Biochemist: An exposed phenylalanine stands out on this face of MreB, the rod shape-determining protein from Gammaproteobacteria. We have a nanobody against it, with both chains numbered sequentially.

The target sequence is MIKKLFTEKLYVKITRNRFEIMKVSGDLAVEVVSPAEPFSTSRLLIGEFRLAERHLSDGIKKVLPKQFLKKSPEILMHPLEMIEGGLSEVEEKILREIALGTGAHKVEIWLGKELTPQEAAEKLENA

The starting nanobody is DVQLQASGGGSVQAGGSLRLSCVASQNISRFVLLGWYRQVPGSQRERVALIYLAQPYYAGSVEGRFTISRDNAKNSIYLQMNNLKPEDSAVYYCRALNDNDYWGQGTQVTVSS

Folding the sequences together gives this model.
């Protein structure tokens, strides 16, 4: 109960070379990351694993209060590009690995329509 | 179906070295991600090192001390562990990932001070 009440929830939308990172627990906050050295290619959302993980991690730190950086967040990853015909299992697992590498203890992948903050929080709670 | 057999663990004093090996039952060139993870009882399994699209990546706690490598001819993945510390003690698991996610059975590393 108490652990769940203090767990931060993040909704991360991913397009080519871009993370939109939204805190959907408590007060809302958003950070957009689109680095000059791209982590995507024309065919892969994650072409440079280290760059993707580093930039996602740095962006997460900007939306979370400093005192909560010691708690592992929950992350909903929502790729919005390069998903025609669905996401392959290997692509899904790479996105999951990237999110886990930022320190998250729970990661879910969403492929449907863009979600409101409340809907994203609910997806994480029901997973 | 792929099987991974991990070996090379053991007991060593702090400052020592060990080399872990993981032999796959199929050609490892077909995997997108090859890696080593470790777990202490009561904790989540954590990433130690991985190779993704031919590039190695390391956890900060092991960078400069550990080296991941592969030998496609031997269907093997290695973890060279130098300057071992007591906090490196764990069960180490190899991983191979494509459309399926394969894990070795684990090999115990124990580092005594």
């Amino acid at each position: 109960m108490i652990k769940k009440l203090f767990t931060e929830k993040l909704y991360v939308k991913i397009t080519r070379n871009r993370f939109e990172i939204m805190k959907v627990s408590g007060d809302l906050a958003v950070e957009v990351v689109s680095p000059a050295e791209p982590f995507s290619t024309s065919r892969l959302l994650i072409g440079e694993f280290r760059l993707a993980e580093r930039h996602l991690s740095d962006g997460i730190k900007k939306v979370l209060p400093k005192q909560f950086l010691k708690k592992s967040p929950e992350i909903l990853m929502h790729p919005l590009e390069m998903i025609e015909g669905g996401l392959s299992e290997v692509e899904e697992k790479i996105l999951r690995e990237i999110a886990l590498g930022t320190g998250a203890h729970k990661v879910e992948i969403w492929l449907g329509k863009e979600l409101t903050p409340q809907e994203a929080a609910e997806k994480l709670e029901n997973a | 179906d792929v099987q991974l057999q991990a070996s090379g663990g053991g007991s060593v004093q702090a400052g020592g070295s060990l080399r872990l090996s993981c032999v796959a039952s199929q050609n490892i060139s077909r995997f997108v991600l090859l890696g080593w993870y470790r777990q202490v009882p009561g904790s989540q399994r954590e990433r130690v090192a991985l190779i993704y699209l031919a590039q190695p990546y390391y956890a900060g706690s092991v960078e400069g001390r550990f080296t991941i490598s592969r030998d496609n001819a031997k269907n093997s993945i290695y973890l060279q562990m130098n300057n071992l510390k007591p906090e490196d003690s764990a069960v180490y698991y190899c991983r191979a990932l494509n459309d399926n996610d394969y894990w070795g059975q684990g090999t115990q590393v124990t580092v005594s001070s």

How does it sit?

Structural biologist: The structures and the changes in binding all come from computation, not from measurement. The binder's CDR2 covers that phenylalanine, Phe49, and the neighbouring Ile46 and Gly47. CDR1 meets the target's helix at Val90 and Ile94, and CDR3 lies against Lys93. The target's Glu97 is held by framework residues Tyr37 and Arg47 and by Arg95 of CDR3.

Biochemist: What happens with p.Leu33Lys in CDR1, plus p.Leu50Phe and p.Tyr52Trp in CDR2?

Structural biologist: The modelled interface deteriorates sharply, and no reliable pose emerges. In the starting binder, Leu33 rests on the target's Ile94 and Leu50 on Phe49. Tyr52 touches both of those, and also packs against Ile46 and hydrogen-bonds to its backbone. Adding a charge and extra bulk may disrupt this hydrophobic cluster.

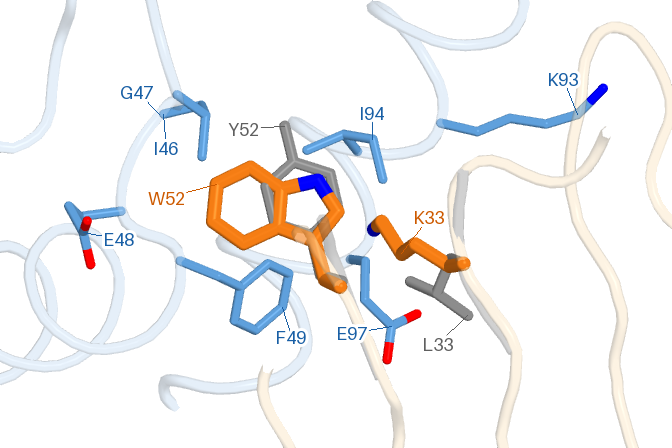
Mutations p.Tyr52Trp and p.Leu33Lys on the earlier pose, with old side chains gray, new ones orange, and target residues including Ile46, Phe49 and Ile94 blue. Throughout, dashed lines are the polar contacts of just the one model drawn; the text counts only contacts that most of the models share.

Biochemist: And p.Tyr57Leu in CDR2 with p.Asn100Asp in CDR3?

Structural biologist: That variant is expected to be a stronger binder and becomes the running best. Leu57 keeps the tyrosine's contact with the target's Phe49 but not Arg50, while Asp100 newly grazes Lys93, an opposite charge. The binder's Gln55 gains a hydrogen bond to the target's Gly47 backbone as Leu53 eases off that glycine. CDR2 may be settling differently, though either mutation could be responsible.

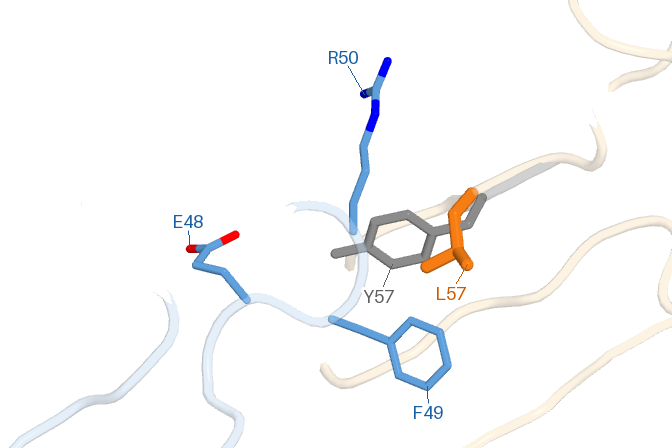
Mutation p.Tyr57Leu beside target residues Glu48, Phe49 and Arg50.

Biochemist: How about p.Leu53Asp in CDR2, with p.Arg95Leu and p.Leu97Phe in CDR3?

Structural biologist: It underperforms badly in silico, with no dependable placement. The binder's Arg95 forms a salt bridge with the target's Glu97, which leucine cannot do. Leu97, which lies along the target's Lys93, also grows bulkier, and an acid replaces Leu53 near the target's Leu44. Any of these could hurt.

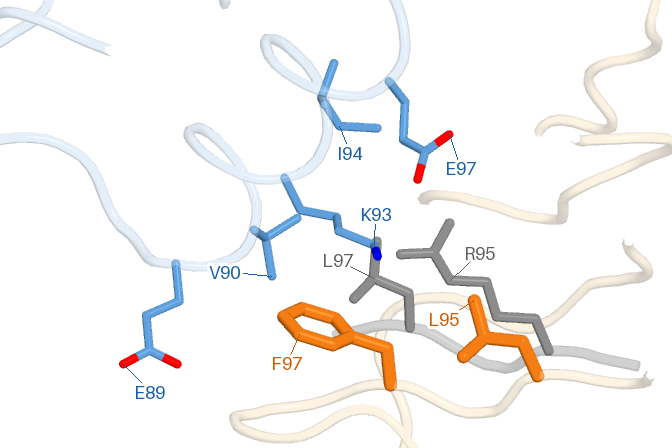
Mutations p.Leu97Phe and p.Arg95Leu near target residues Val90, Lys93 and Glu97.

Biochemist: What do p.Val32Met in CDR1 and p.Leu53Tyr do?

Structural biologist: They are expected to reduce affinity. Met32 keeps valine's contact with the target's Val90 and reaches Ile94 too, and Tyr53 packs on the target's Leu44, which leucine only brushes. Those look like gains, so the contacts don't explain the result.

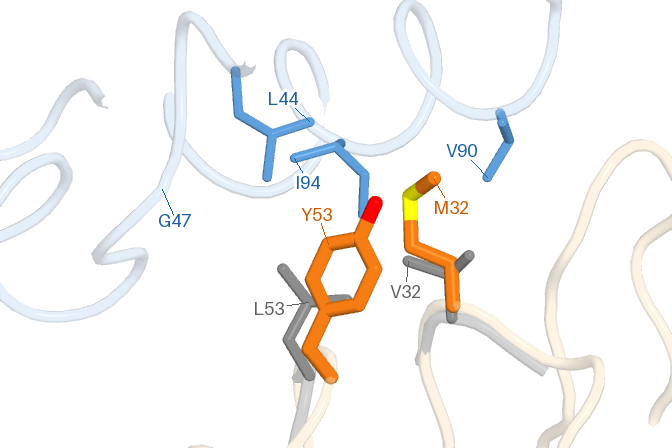
Mutations p.Val32Met and p.Leu53Tyr with target residues Leu44, Gly47, Val90 and Ile94.

Biochemist: Suppose we pair p.Ser29Leu in CDR1 with p.Leu53Glu.

Structural biologist: The variant is expected to be a much weaker binder, and its pose is unresolved. The binder's Ser29 has no steady contact to lose, whereas Leu53 skims the target's Leu44 and Gly47. Neither offers an acid a partner, which may explain why aspartate and glutamate both fare poorly here, though neither appears alone.

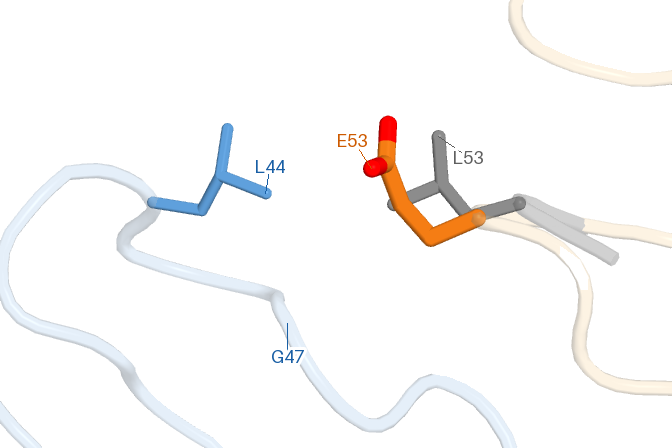
Mutation p.Leu53Glu near target residues Leu44 and Gly47.

Biochemist: What about p.Leu53Tyr with its neighbour p.Ala54Glu, and p.Asn98Asp in CDR3?

Structural biologist: The modelled interface improves, and all three join the running best. Tyr53 again lays its ring on the target's Leu44. Binder position 54 stays off the target, and 98 still only grazes Val90. Elsewhere, the binder's Val32 reaches Ile94, and Asp99 gains packing on the target's Glu89 and a hydrogen bond to the Val90 backbone. The same tyrosine accompanies a loss alongside Met32, so its partners evidently matter.

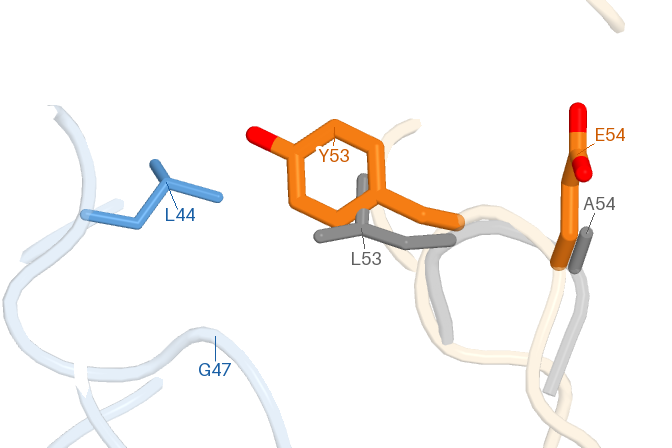
Mutations p.Leu53Tyr and p.Ala54Glu with target residues Leu44 and Gly47.

Biochemist: Staying in CDR3, how do p.Asp99Tyr and p.Asp100Gln fare?

Structural biologist: They underperform in silico. Tyr99 only skims the target's Glu89 and Val90, without Asp99's hydrogen bonds to Val90 and Lys93, and Gln100 brushes Glu89 instead of Lys93. The binder's Val32 also leaves Ile94. New packing by its Tyr37 on Glu97 and Asp101 on Lys93 apparently fails to compensate.

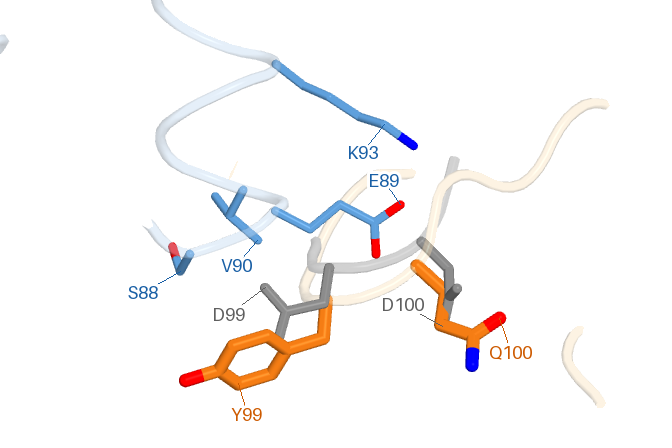
Mutations p.Asp99Tyr and p.Asp100Gln beside target residues Glu89, Val90 and Lys93.

Biochemist: And p.Tyr52Ile and p.Tyr53Ile, with p.Asp101Thr in CDR3?

Structural biologist: A large drop in affinity is expected, and the binder finds no convincing pose. Both rings go, one from the target's Ile46, Phe49 and Ile94, the other from Leu44. Isoleucine is hydrophobic but shorter and has no hydroxyl, so it probably cannot stand in for Tyr52. Thr101 also removes a charge near the target's Lys93.

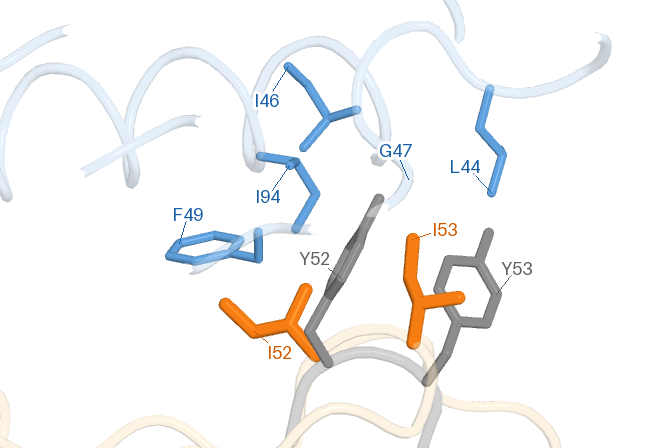
Mutations p.Tyr52Ile and p.Tyr53Ile on the earlier pose, with target residues Leu44, Ile46, Phe49 and Ile94.

Biochemist: What comes of p.Arg30Asp in CDR1, p.Pro56Ile in CDR2 and p.Asp100Asn?

Structural biologist: Together they are expected to enhance affinity, giving a new running best. Unlike the proline, Ile56 hydrogen-bonds through its backbone to the target's Arg50, perhaps because the loop is less constrained. Binder position 30 stays clear of the target, and the restored Asn100 leaves Lys93. The binder's Leu57 gains packing on Arg50, Leu97 on Val90 and Tyr37 on Glu97, while Asp99 loosens its hold on Glu89 and Val90. The credit belongs to the set.

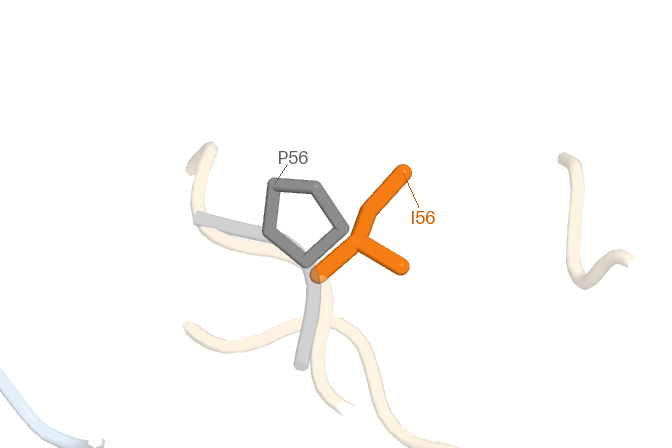
Mutation p.Pro56Ile, with no target residue close enough to be drawn.

Biochemist: Take p.Leu50Lys with p.Tyr52Asn.

Structural biologist: That variant is expected to be a far weaker binder, with no trustworthy pose. Both original residues press on the target's Phe49, and Tyr52 also on Ile46 and Ile94. A charged chain and a small amide are probably poor cover for those nonpolar side chains.

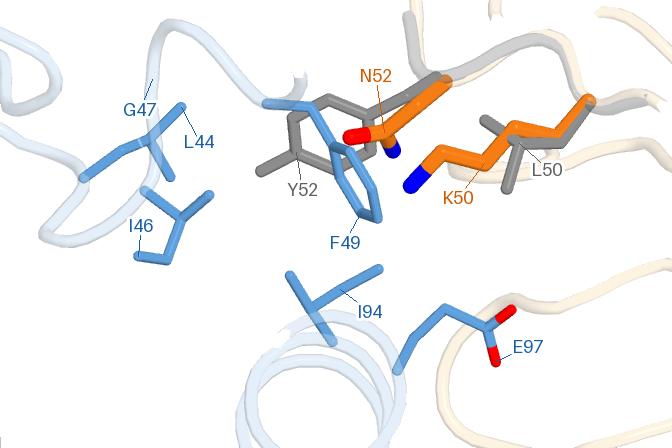
Mutations p.Tyr52Asn and p.Leu50Lys on the earlier pose, with target residues Ile46, Phe49 and Ile94.

Biochemist: Then p.Gln55Lys in CDR2 with p.Leu97Trp?

Structural biologist: The modelled interface deteriorates severely, leaving the placement uncertain. The binder's Gln55 hydrogen-bonds to the target's backbone at Gly47 and Phe49. An amide can both donate and accept, whereas a lysine side chain only donates. Tryptophan may also fit poorly where Leu97 meets the target's Val90 and Lys93.

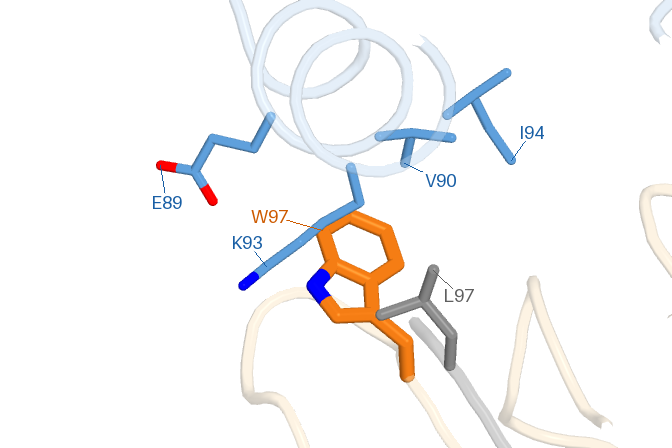
Mutation p.Leu97Trp near target residues Val90, Lys93 and Ile94.

Biochemist: What about p.Tyr53Phe, p.Arg95Gln and p.Asp101Gly?

Structural biologist: They underperform by a wide margin in silico. Phe53 still packs on the target's Leu44, so suspicion falls on the lost salt bridges, from binder Arg95 to Glu97 and from Asp101 to Lys93. Gln95 merely grazes Lys93, and Gly101 Glu89. The binder's Val32 also lets go of Ile94, Tyr52 stops packing on Ile46, and Arg47 loses its hydrogen bond to the Glu97 backbone.

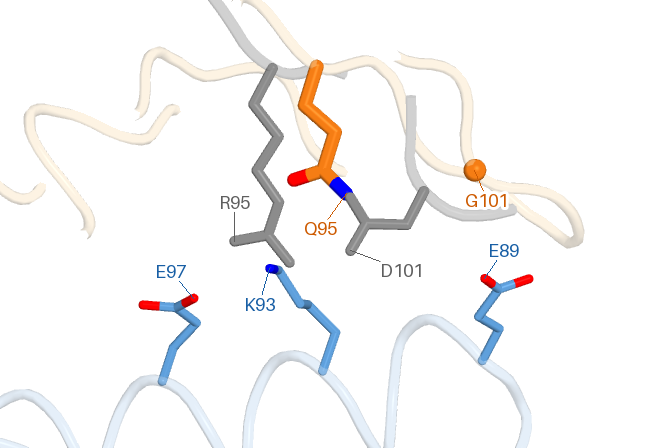
Mutations p.Arg95Gln and p.Asp101Gly with target residues Glu89, Lys93 and Glu97.

Biochemist: And p.Leu50Phe, p.Ile56Met and p.Arg95Thr?

Structural biologist: These are expected to reduce affinity. Met56 keeps the backbone bond to the target's Arg50, but Phe50 packs on Glu97 instead of Phe49, and Thr95 has no steady contact. The binder's Val32, Arg47 and Tyr52 lose the same contacts as in the previous variant, hinting that Arg95 helps seat the whole interface. Its Tyr37 gains a hydrogen bond to Lys93 and Leu97 reaches Glu89, seemingly not enough.

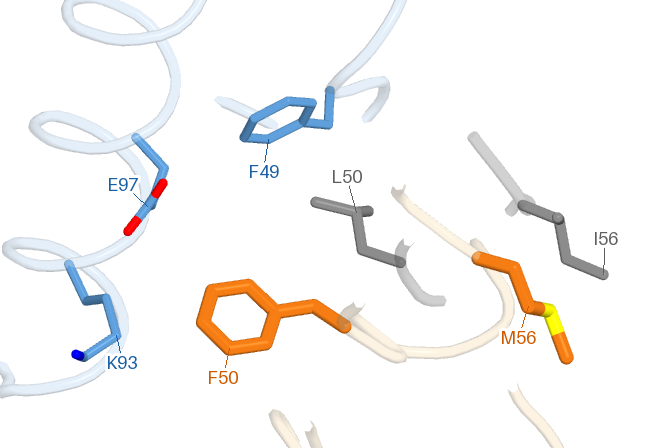
Mutations p.Leu50Phe and p.Ile56Met with target residues Phe49, Lys93 and Glu97.

Biochemist: How does the binder respond to p.Ile28Val in CDR1 with p.Leu57Ser?

Structural biologist: Expected affinity is essentially unchanged, and the running best stays. Binder position 28 is off the interface either way, and Ser57 still contacts the target's Phe49 and Arg50, suggesting bulk is unnecessary there. The binder's Arg47 loses its salt bridge and hydrogen bond to Glu97, and Val32 leaves Ile94, yet neither shows in the outcome.

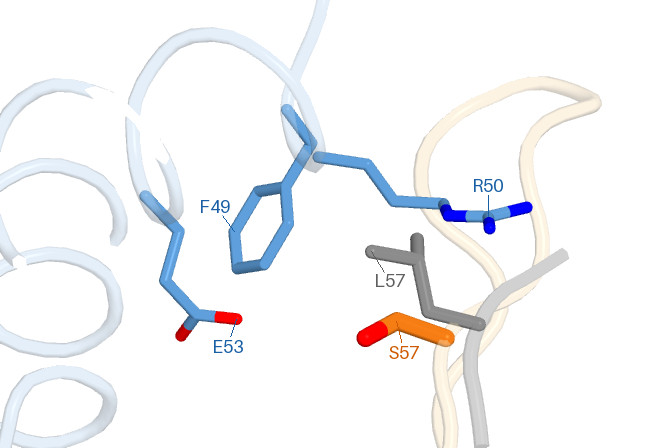
Mutation p.Leu57Ser beside target residues Phe49, Arg50 and Glu53.

Biochemist: What of p.Tyr53Met, p.Leu57Asp and p.Leu97Trp?

Structural biologist: The variant is expected to be a much weaker binder and has no settled pose. It removes the ring on the target's Leu44, puts a charge beside Phe49, and again crowds the spot by Val90 and Lys93. Aspartate might pair with the target's Arg50, but any such benefit is hidden.

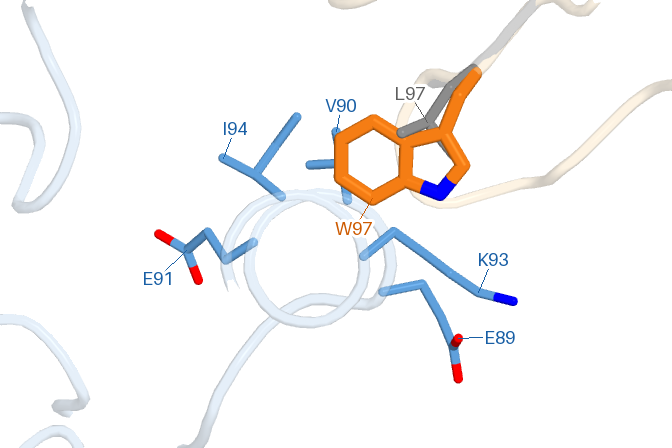
Mutation p.Leu97Trp on the earlier pose, with target residues Val90, Lys93 and Ile94.

Biochemist: And p.Leu33Gly with p.Leu97Trp and p.Asp99Tyr?

Structural biologist: The modelled interface deteriorates drastically, again without a credible pose. Glycine removes the side chain that covers the target's Ile94, and tyrosine adds bulk where Asp99 lightly touches Ser88, Glu89 and Val90. Every variant with Trp97 loses its pose, which is suggestive, though other mutations always accompany it.

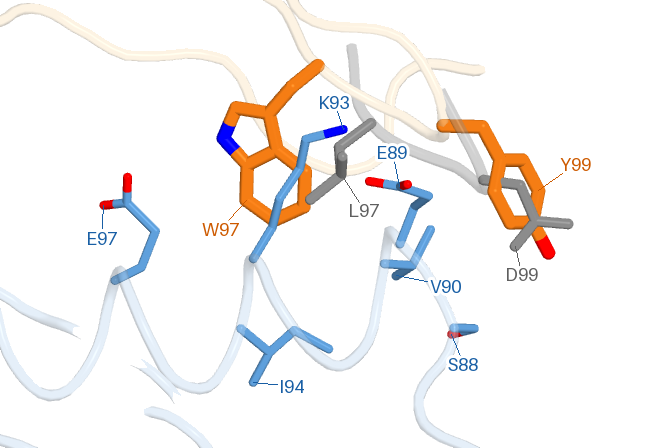
Mutations p.Leu97Trp and p.Asp99Tyr near target residues Glu89, Val90 and Lys93.

Biochemist: How do p.Val32Leu, p.Leu97Ile and p.Asp98Gln compare?

Structural biologist: They underperform heavily in silico. Leu32 keeps the target's Val90 but loses Ile94, and Ile97 keeps Lys93 but loses Val90. Gln98 grazes Val90 as the aspartate does, while the binder's Asp101 loses its salt bridge to Lys93. Side-chain shape seems to matter along this helix, beyond hydrophobicity alone.

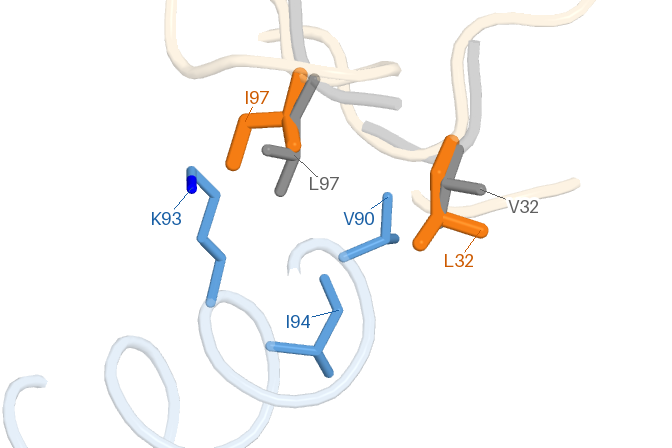
Mutations p.Leu97Ile and p.Val32Leu against target residues Val90, Lys93 and Ile94.

Biochemist: Which design is best overall?

Structural biologist: The one carrying p.Arg30Asp, p.Leu53Tyr, p.Ala54Glu, p.Pro56Ile, p.Tyr57Leu and p.Asn98Asp. It is expected to be a far stronger binder than the start, though confidence in its modelled interface is only moderate.

Its sequence is DVQLQASGGGSVQAGGSLRLSCVASQNISDFVLLGWYRQVPGSQRERVALIYYEQILYAGSVEGRFTISRDNAKNSIYLQMNNLKPEDSAVYYCRALDDNDYWGQGTQVTVSS

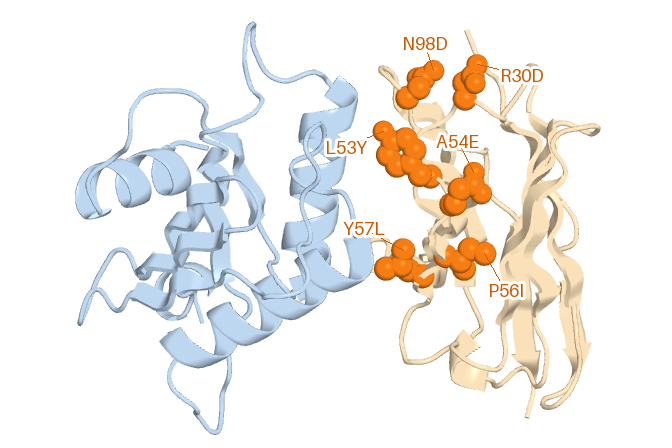
The whole final complex, with the target pale blue, the binder pale orange and side chains that differ from the start as orange spheres.

Biochemist: So what does this target want from a binder?

Structural biologist: The predictions favor close hydrophobic cover for the target's Ile46, Phe49, Val90 and Ile94, supplied by the binder's Val32, Leu33, Leu50, Tyr52 and Leu97. They favor complementary charges beside that patch: binder Arg95 and Arg47 at the target's Glu97, supported by Tyr37, with Arg47 also reaching Glu53 and Asp101 meeting Lys93. At the CDR2 edge, the preferred design has Tyr53 on the target's Leu44, Gln55 bonding to the target's backbone, the Ile56 backbone meeting Arg50, and leucine at 57, where serine also seems tolerated.

Since the mutations come in groups, the cautions are inferences. The predictions argue against replacing the binder's Tyr52 or Arg95, enlarging Val32, reshaping Leu97, putting an acid at 53, or bringing charges into the hydrophobic cluster at 33 and 50.